Designing a minibinder against a bacterial DUF4143 domain-containing protein

A phenylalanine sits among the leucines and isoleucines of this site on the target, a bacterial DUF4143 domain-containing protein. A 94-residue minibinder meets the site with two helices and part of a sheet. All structures and binding outcomes here are computed, and none has been measured.

Target sequence: MVDQVIRILGARNEECFFWSTHAGAELDLLVIRGDHRIGFEIKRTTSPAITPSMRISLSDLNLKSIDVIHAGDKTFQLSEKIRAVALPNLLTDLKKLPKF

Starting binder: NNLELLAAALAAFAALLAMEDPDAEFAIAMGENRVDVEIRSRGTYLKAKSYRELLEKLKELYEKYKKTGKETLAEIAEIAINLAKRIIREEESQ

Structure prediction before any mutation:
């Protein structure tokens, strides 16, 4: 899946961009390039799970970690480098950052 | 790390748009030598190739969201604005 997304978006191996157009269940990888290579995946589901494509993304894109942002209500580790992040929790945590 | 926090803020922003607009499109790449952000959905368009351009575009979106009552999007935009300012300050202080 991630390899197909990379080919569809025309991304080079060293420049990974993600674009989601699916009227459907899941949004795929969001990649931050450079020394802070963190992937984000956006899913509409309330019960995210690790997929083979997430594991492949960690290796092929040399990601530090993947945050799977989902519509559920719990934030927890799915594995050592993959975290499920509830969107409401993420919004709350971001709002707590010092304004200055 | 301000870059990681900015990435999280932009991811939250994209997720908010994607939850309400199935045709939302986004591509985000940021790092030491690169900013390449494009977000497109109904009522929102953002394209930036630098942290300063990203800051300017986020300010425009913030004002639009405030005027149209989109309070959650406005709050996230404001957070991203503050983080972008910190990154720019850090780069200018080096």

That phenylalanine is target Phe40, which lies against the binder's first helix. Target residues are always marked as such; all others, and all swaps, belong to the binder. Each variant is built on the running best and compared with it, beginning with the starting binder.

1. N1S and A8R change terminal Asn1, which grazes target His36, and first-helix Ala8, which grazes target Phe40, Leu90 and Leu94. Would I regret ordering this variant? Result: No, predicted binding improves, and both swaps are kept. The binder shifts, Ser1 brushes target Arg33, and Arg8 rests against target Phe40, while Glu75 stops packing against target Lys95. The longer side chain at position 8 may gain enough contact to offset repulsion from target Arg83, though neither swap is tested alone.

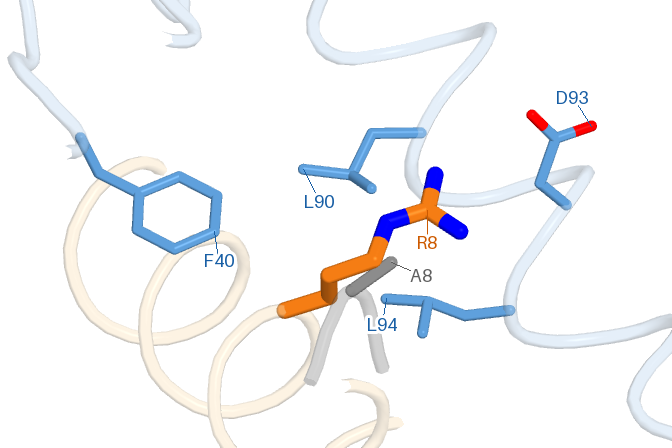
A8R is shown with the old side chain in gray, the new in orange, and target Phe40, Leu90, Asp93 and Leu94 in blue. Here and below, any dashes link polar atoms that lie close in one sampled model; the text counts only contacts that most of the models share.

2. F26A and L83A trim first-strand Phe26, which has no steady partner in this pose, and third-helix Leu83, which grazes target Leu97. Is affinity likely to rise or fall? Result: It is predicted to fall, so neither swap stays. Ala26 meets target Trp19, and Ala83 makes no lasting contact. Removing two large hydrophobic groups may loosen the binder's own packing.

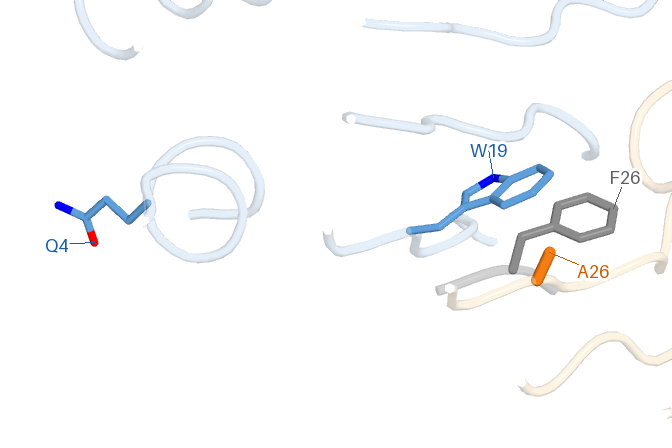
F26A is shown with target Gln4 and Trp19.

3. A27W enlarges first-strand Ala27, which has no consistent target contact. Should this variant bind worse than the running best? Result: Yes, far worse by prediction, and it is dropped. The binder cannot be placed reliably on the target. Tryptophan may be too bulky where this strand approaches it.

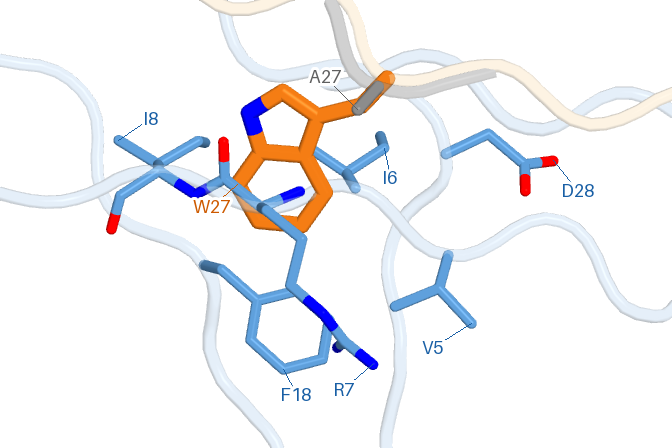
A27W is overlaid on the earlier pose near target Ile6, Arg7, Phe18 and Asp28.

4. I28K and A29T alter first-strand Ile28 and Ala29, which lie against target Leu29 and Cys16, respectively. Is this an order I'd regret? Result: Probably; predicted binding gets much worse, and the running best stands. No dependable pose emerges. A charge beside the target's leucine could be costly, but the threonine may contribute too.

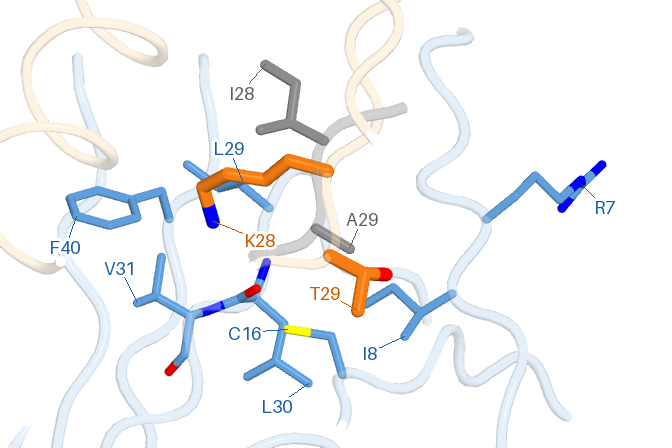
I28K and A29T are overlaid on the earlier pose near target Cys16, Leu29 and Leu30.

5. N33V replaces Asn33, a loop residue with no regular target partner. Does the variant gain or lose affinity? Result: It is expected to lose a great deal and is set aside. Val33 touches target Asn13 and Glu14, but in a different pose. Asparagine may allow a turn that branched valine resists.

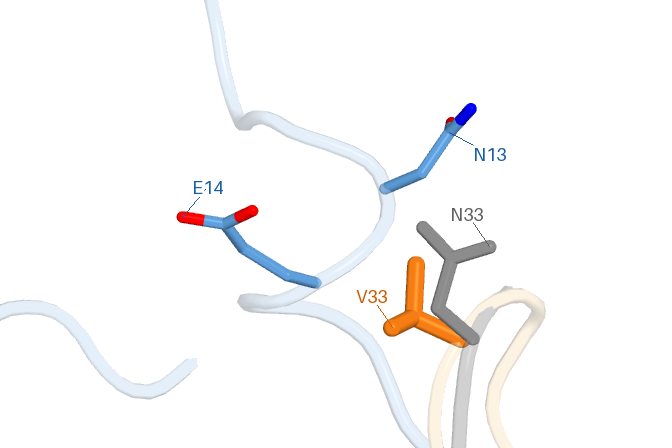
N33V is shown with target Asn13 and Glu14, the old binder overlaid on the new pose.

6. A27G removes the methyl group of Ala27, which has no stable hold on the target. Should we expect weaker binding? Result: Yes, modelled binding is far weaker, so alanine stays. The complex has no trustworthy arrangement. Since tryptophan also fares badly, this position may need a small residue that keeps the strand stiffer than glycine does.

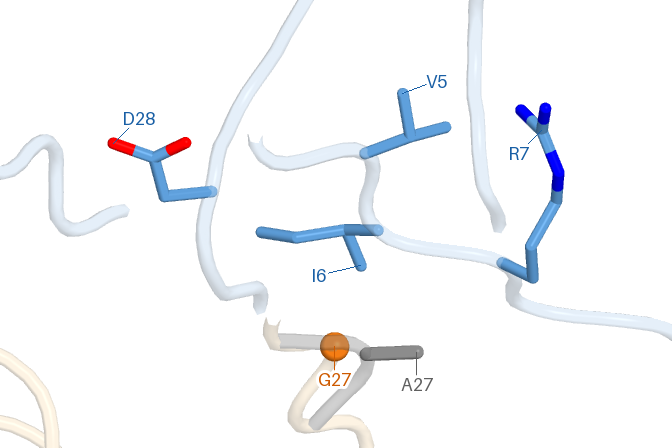
A27G is overlaid on the earlier pose near target Val5, Ile6, Arg7 and Asp28.

7. L16R and E25L change first-helix Leu16, nestled against target Leu87 and Leu91, and first-strand Glu25, which lacks a steady partner. Would I regret ordering them? Result: Probably; computed binding drops sharply, and both are discarded. The binder's placement becomes uncertain. Forcing a charge between leucines is a plausible cause, although the swaps are not separated.

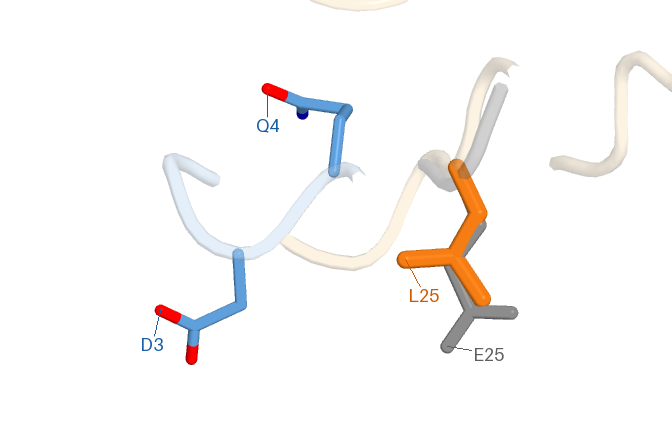
E25L is overlaid on the earlier pose near target Asp3 and Gln4.

8. E4D and A15P both fall in the first helix, where Glu4 touches target Ile38 and Ala15 touches target Ile42 and Leu87. Which way is affinity likely to move? Result: Far down, by prediction, so neither is retained. No convincing pose is found. Proline lacks the backbone hydrogen a helix needs and may kink it, while the shorter aspartate could also lose contact.

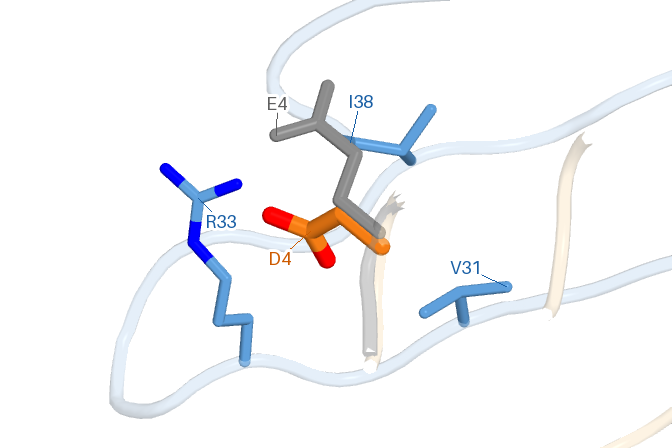
E4D is overlaid on the earlier pose near target Val31, Arg33 and Ile38.

9. R8K and M19F change first-helix Arg8, against target Phe40, and Met19, against target Arg44, His70 and Ala71. Should this pair bind worse than the running best? Result: No, it is predicted to bind better, and both swaps carry forward. Lys8 still lies on target Phe40, near the like charge of target Arg83. Phe19 keeps methionine's partners and adds target Ile42, Lys43 and Leu87. Elsewhere, Ala7 reaches target Phe40, and Ile28 and Met30 form backbone hydrogen bonds with target Leu30. The ring plausibly fills its pocket better and helps the strands pair, but the credit cannot be divided between the swaps.

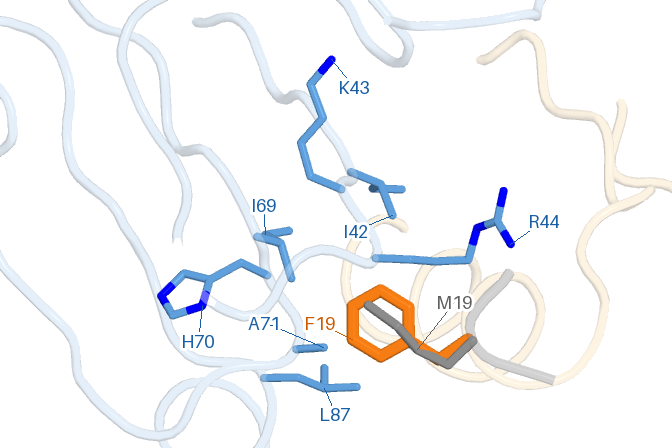
M19F is shown with target Ile42, Lys43, Arg44, His70, Ala71 and Leu87.

10. A12D and I28M replace first-helix Ala12, against target Leu90, and Ile28, which touches target Leu29 and bonds to the backbone of target Leu30. Would ordering this be a regret? Result: Probably; expected binding is much poorer, and both are dropped. No reliable complex emerges. Aspartate may bury a charge against leucine, and methionine may support the strand less well than isoleucine.

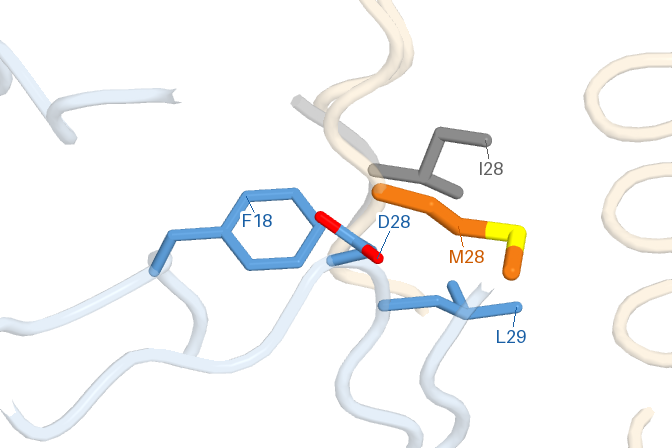
I28M is overlaid on the earlier pose near target Phe18, Asp28 and Leu29.

11. F19R and L83M change Phe19, in the pocket around target His70 and Ala71, and Leu83, which skims target Leu97. Is affinity gained or lost? Result: A large loss is predicted, leaving the running best in place. The pose is unresolved. Arginine may be repelled by target Lys43 and Arg44, though a role for Met83 cannot be excluded.

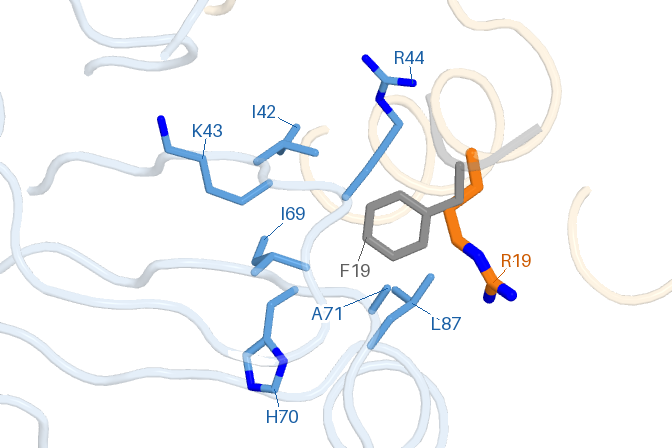
F19R is overlaid on the earlier pose near target Lys43, Arg44, His70 and Ala71.

12. F26L shrinks Phe26, which now rests on target Ile42. Should binding suffer? Result: Yes, it is computed to suffer greatly, so phenylalanine stays. Leu26 only brushes target Phe18 and Trp19. Ile28 loses its backbone bond to target Leu30, and Ala7 and Ala29 leave target Phe40 and Phe17, respectively. The ring may brace the strand in a way that smaller side chains cannot.

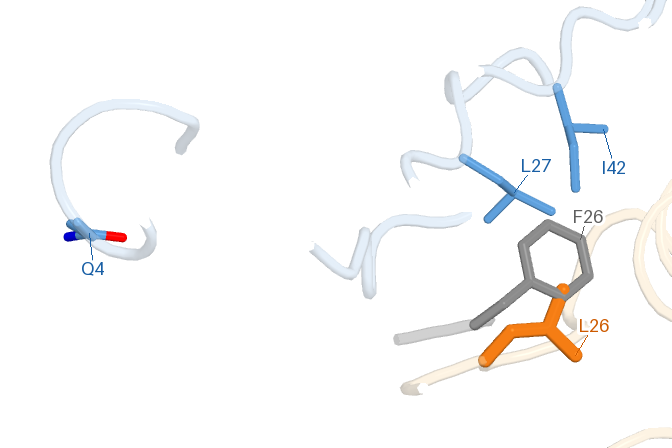
F26L is shown with target Gln4, Leu27 and Ile42.

13. F19Q puts a neutral, polar group in place of Phe19, whose partners include target Ile42, Ala71 and Leu87. Would I regret this order? Result: Probably; predicted binding falls steeply, and the swap is rejected. No clear placement survives. This lone swap suggests that the pocket favors hydrophobic bulk, which methionine and phenylalanine both supply.

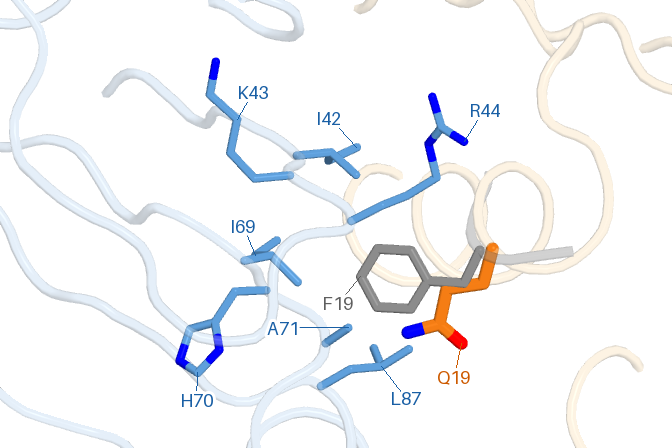
F19Q is overlaid on the earlier pose near target Ile42, His70, Ala71 and Leu87.

14. G31K adds a side chain at first-strand Gly31, which just reaches target Cys16 and Ile32. Is affinity likely to rise or fall? Result: It is predicted to rise, and this becomes the running best. Lys31 lies against target Leu9 and Ile32. Ser1, Lys8 and Met30 gain packing against target Arg33, Leu90 and Val31, respectively, while Ala29 leaves target Phe17. Lysine's hydrocarbon stem probably covers hydrophobic surface, and replacing glycine may also steady the strand.

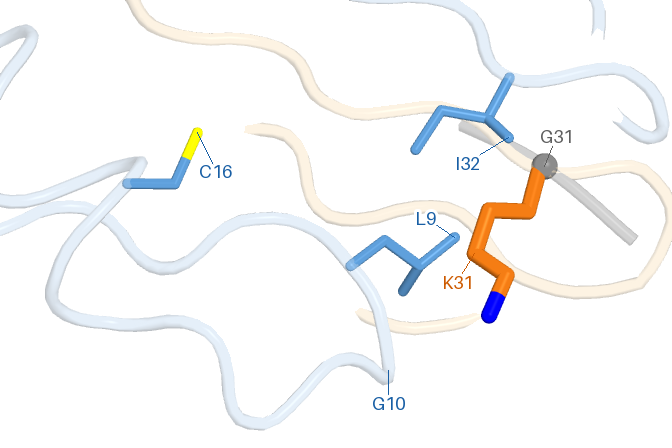
G31K is shown with target Leu9, Gly10, Cys16 and Ile32.

15. V35I lengthens second-strand Val35, which lightly touches target Leu9. Should it bind worse than the running best? Result: Yes, it is modelled to bind worse, so valine stays. Ile35 finds no steady partner, and Arg86 loses its hydrogen bond to the backbone of target Pro98. The local contacts do not explain that change.

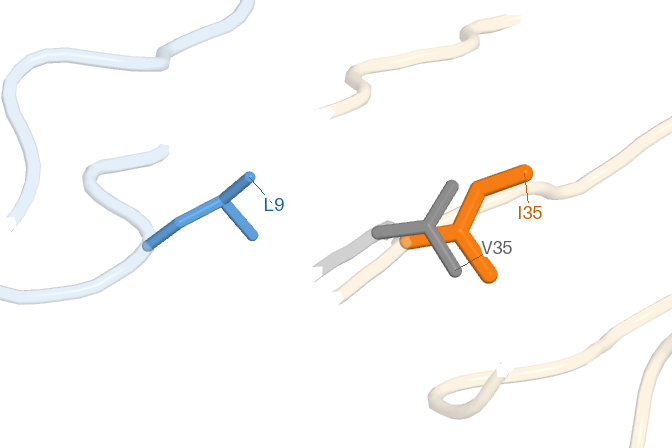
V35I is shown with target Leu9.

16. F26L and I28A reduce Phe26, against target Asp28 and Ile42, and Ile28, which touches target Leu29 and pairs with the backbone of target Asp28 and Leu30. Is this pair one I'd regret ordering? Result: Probably; predicted binding is far worse, and neither is kept. No credible pose remains. F26L already does badly alone, so the cost of I28A is unknown.

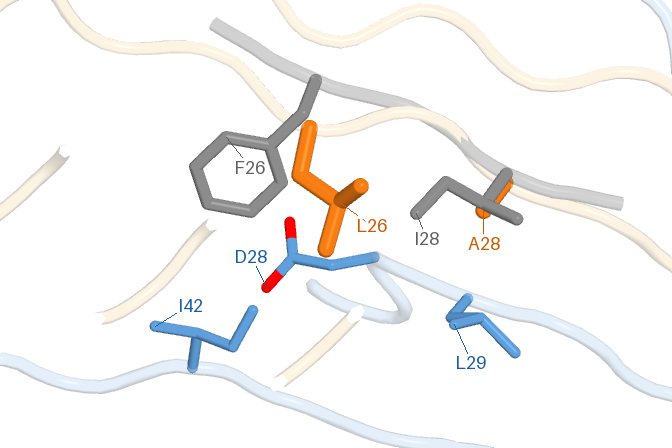
I28A and F26L are overlaid on the earlier pose near target Asp28, Leu29 and Ile42.

17. R34D reverses the charge of second-strand Arg34, which leans on target Leu9. Does affinity go up or down? Result: It is expected to go down, so arginine stays. Asp34 has no lasting contact, and the binder shifts. Ala27 gains target Phe18, but Ser1, Lys8 and Phe26 lose target Arg33, Leu90 and Asp28, respectively. Aspartate is probably too short and polar to cover the leucine.

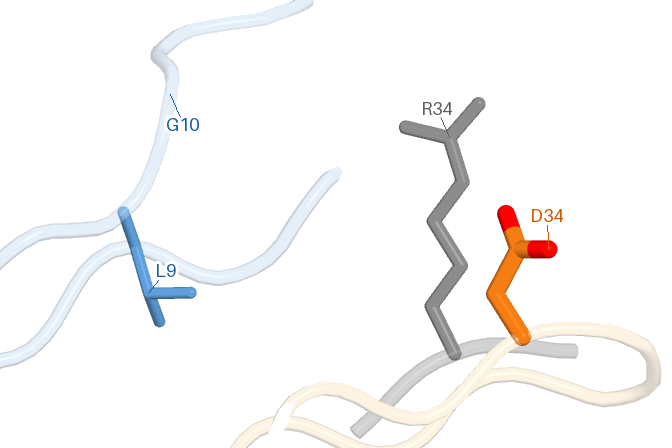
R34D is shown with target Leu9 and Gly10.

18. D36R reverses the charge of Asp36, on the same strand and also against target Leu9. Should we expect poorer binding? Result: Yes, far poorer by prediction, and the swap is dropped. Arg36 holds no steady contact, the pose moves, and Ser1, Lys8 and Phe26 lose the same partners as with R34D. Added positive charge near Arg34 may disturb the sheet.

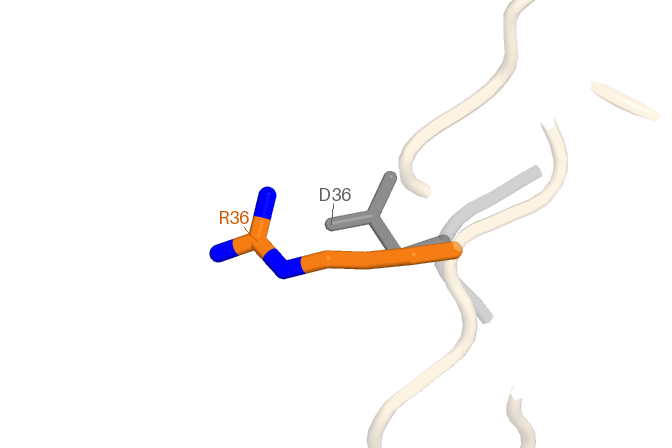
D36R is shown with the old binder overlaid on the new pose and no target residue close enough to draw.

The best design overall is variant 14, which carries N1S, A8K, M19F and G31K relative to the start. It is predicted to bind far better than the starting binder, with a confidently modelled interface.

Final binder: SNLELLAKALAAFAALLAFEDPDAEFAIAMKENRVDVEIRSRGTYLKAKSYRELLEKLKELYEKYKKTGKETLAEIAEIAINLAKRIIREEESQ

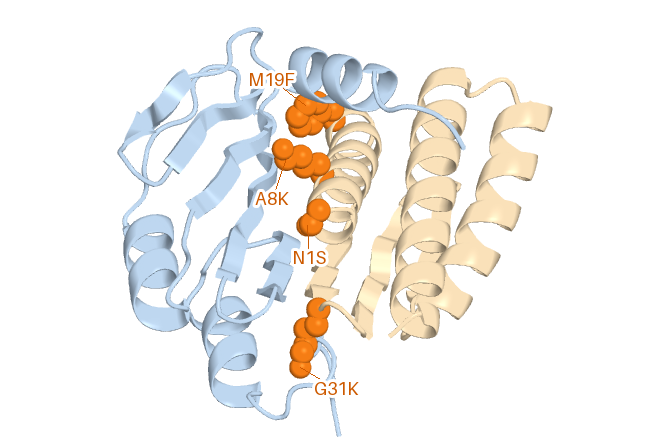
The final complex shows the target in pale blue and the binder in pale orange, with side chains that differ from the start as orange spheres.

The predictions favor an unbroken first helix with a nonpolar face: small Ala12 and Ala15 and larger Leu16 against target Ile42, Leu87, Leu90 and Leu91. They also favor a long side chain at position 8, over target Phe40, and a large hydrophobic one at 19, with phenylalanine in the best design.

Along the first strand, they favor backbone pairing with target Asp28, Leu30 and Ile32, supported by aromatic Phe26, small Ala27, branched Ile28 and long-stemmed Lys31. Asn33, Arg34, Val35 and Asp36 each outperform the one alternative tried. On the third helix, Glu75 and Glu78 form modelled salt bridges with target Lys95 and Lys99, though no swap tests them.

The predictions disfavor polar groups at 19, a smaller residue at 26, tryptophan or glycine at 27, and charge reversals beside target Leu9. Charges at 12, 16 or 28 and proline at 15 also look best avoided, although that evidence comes only from paired swaps.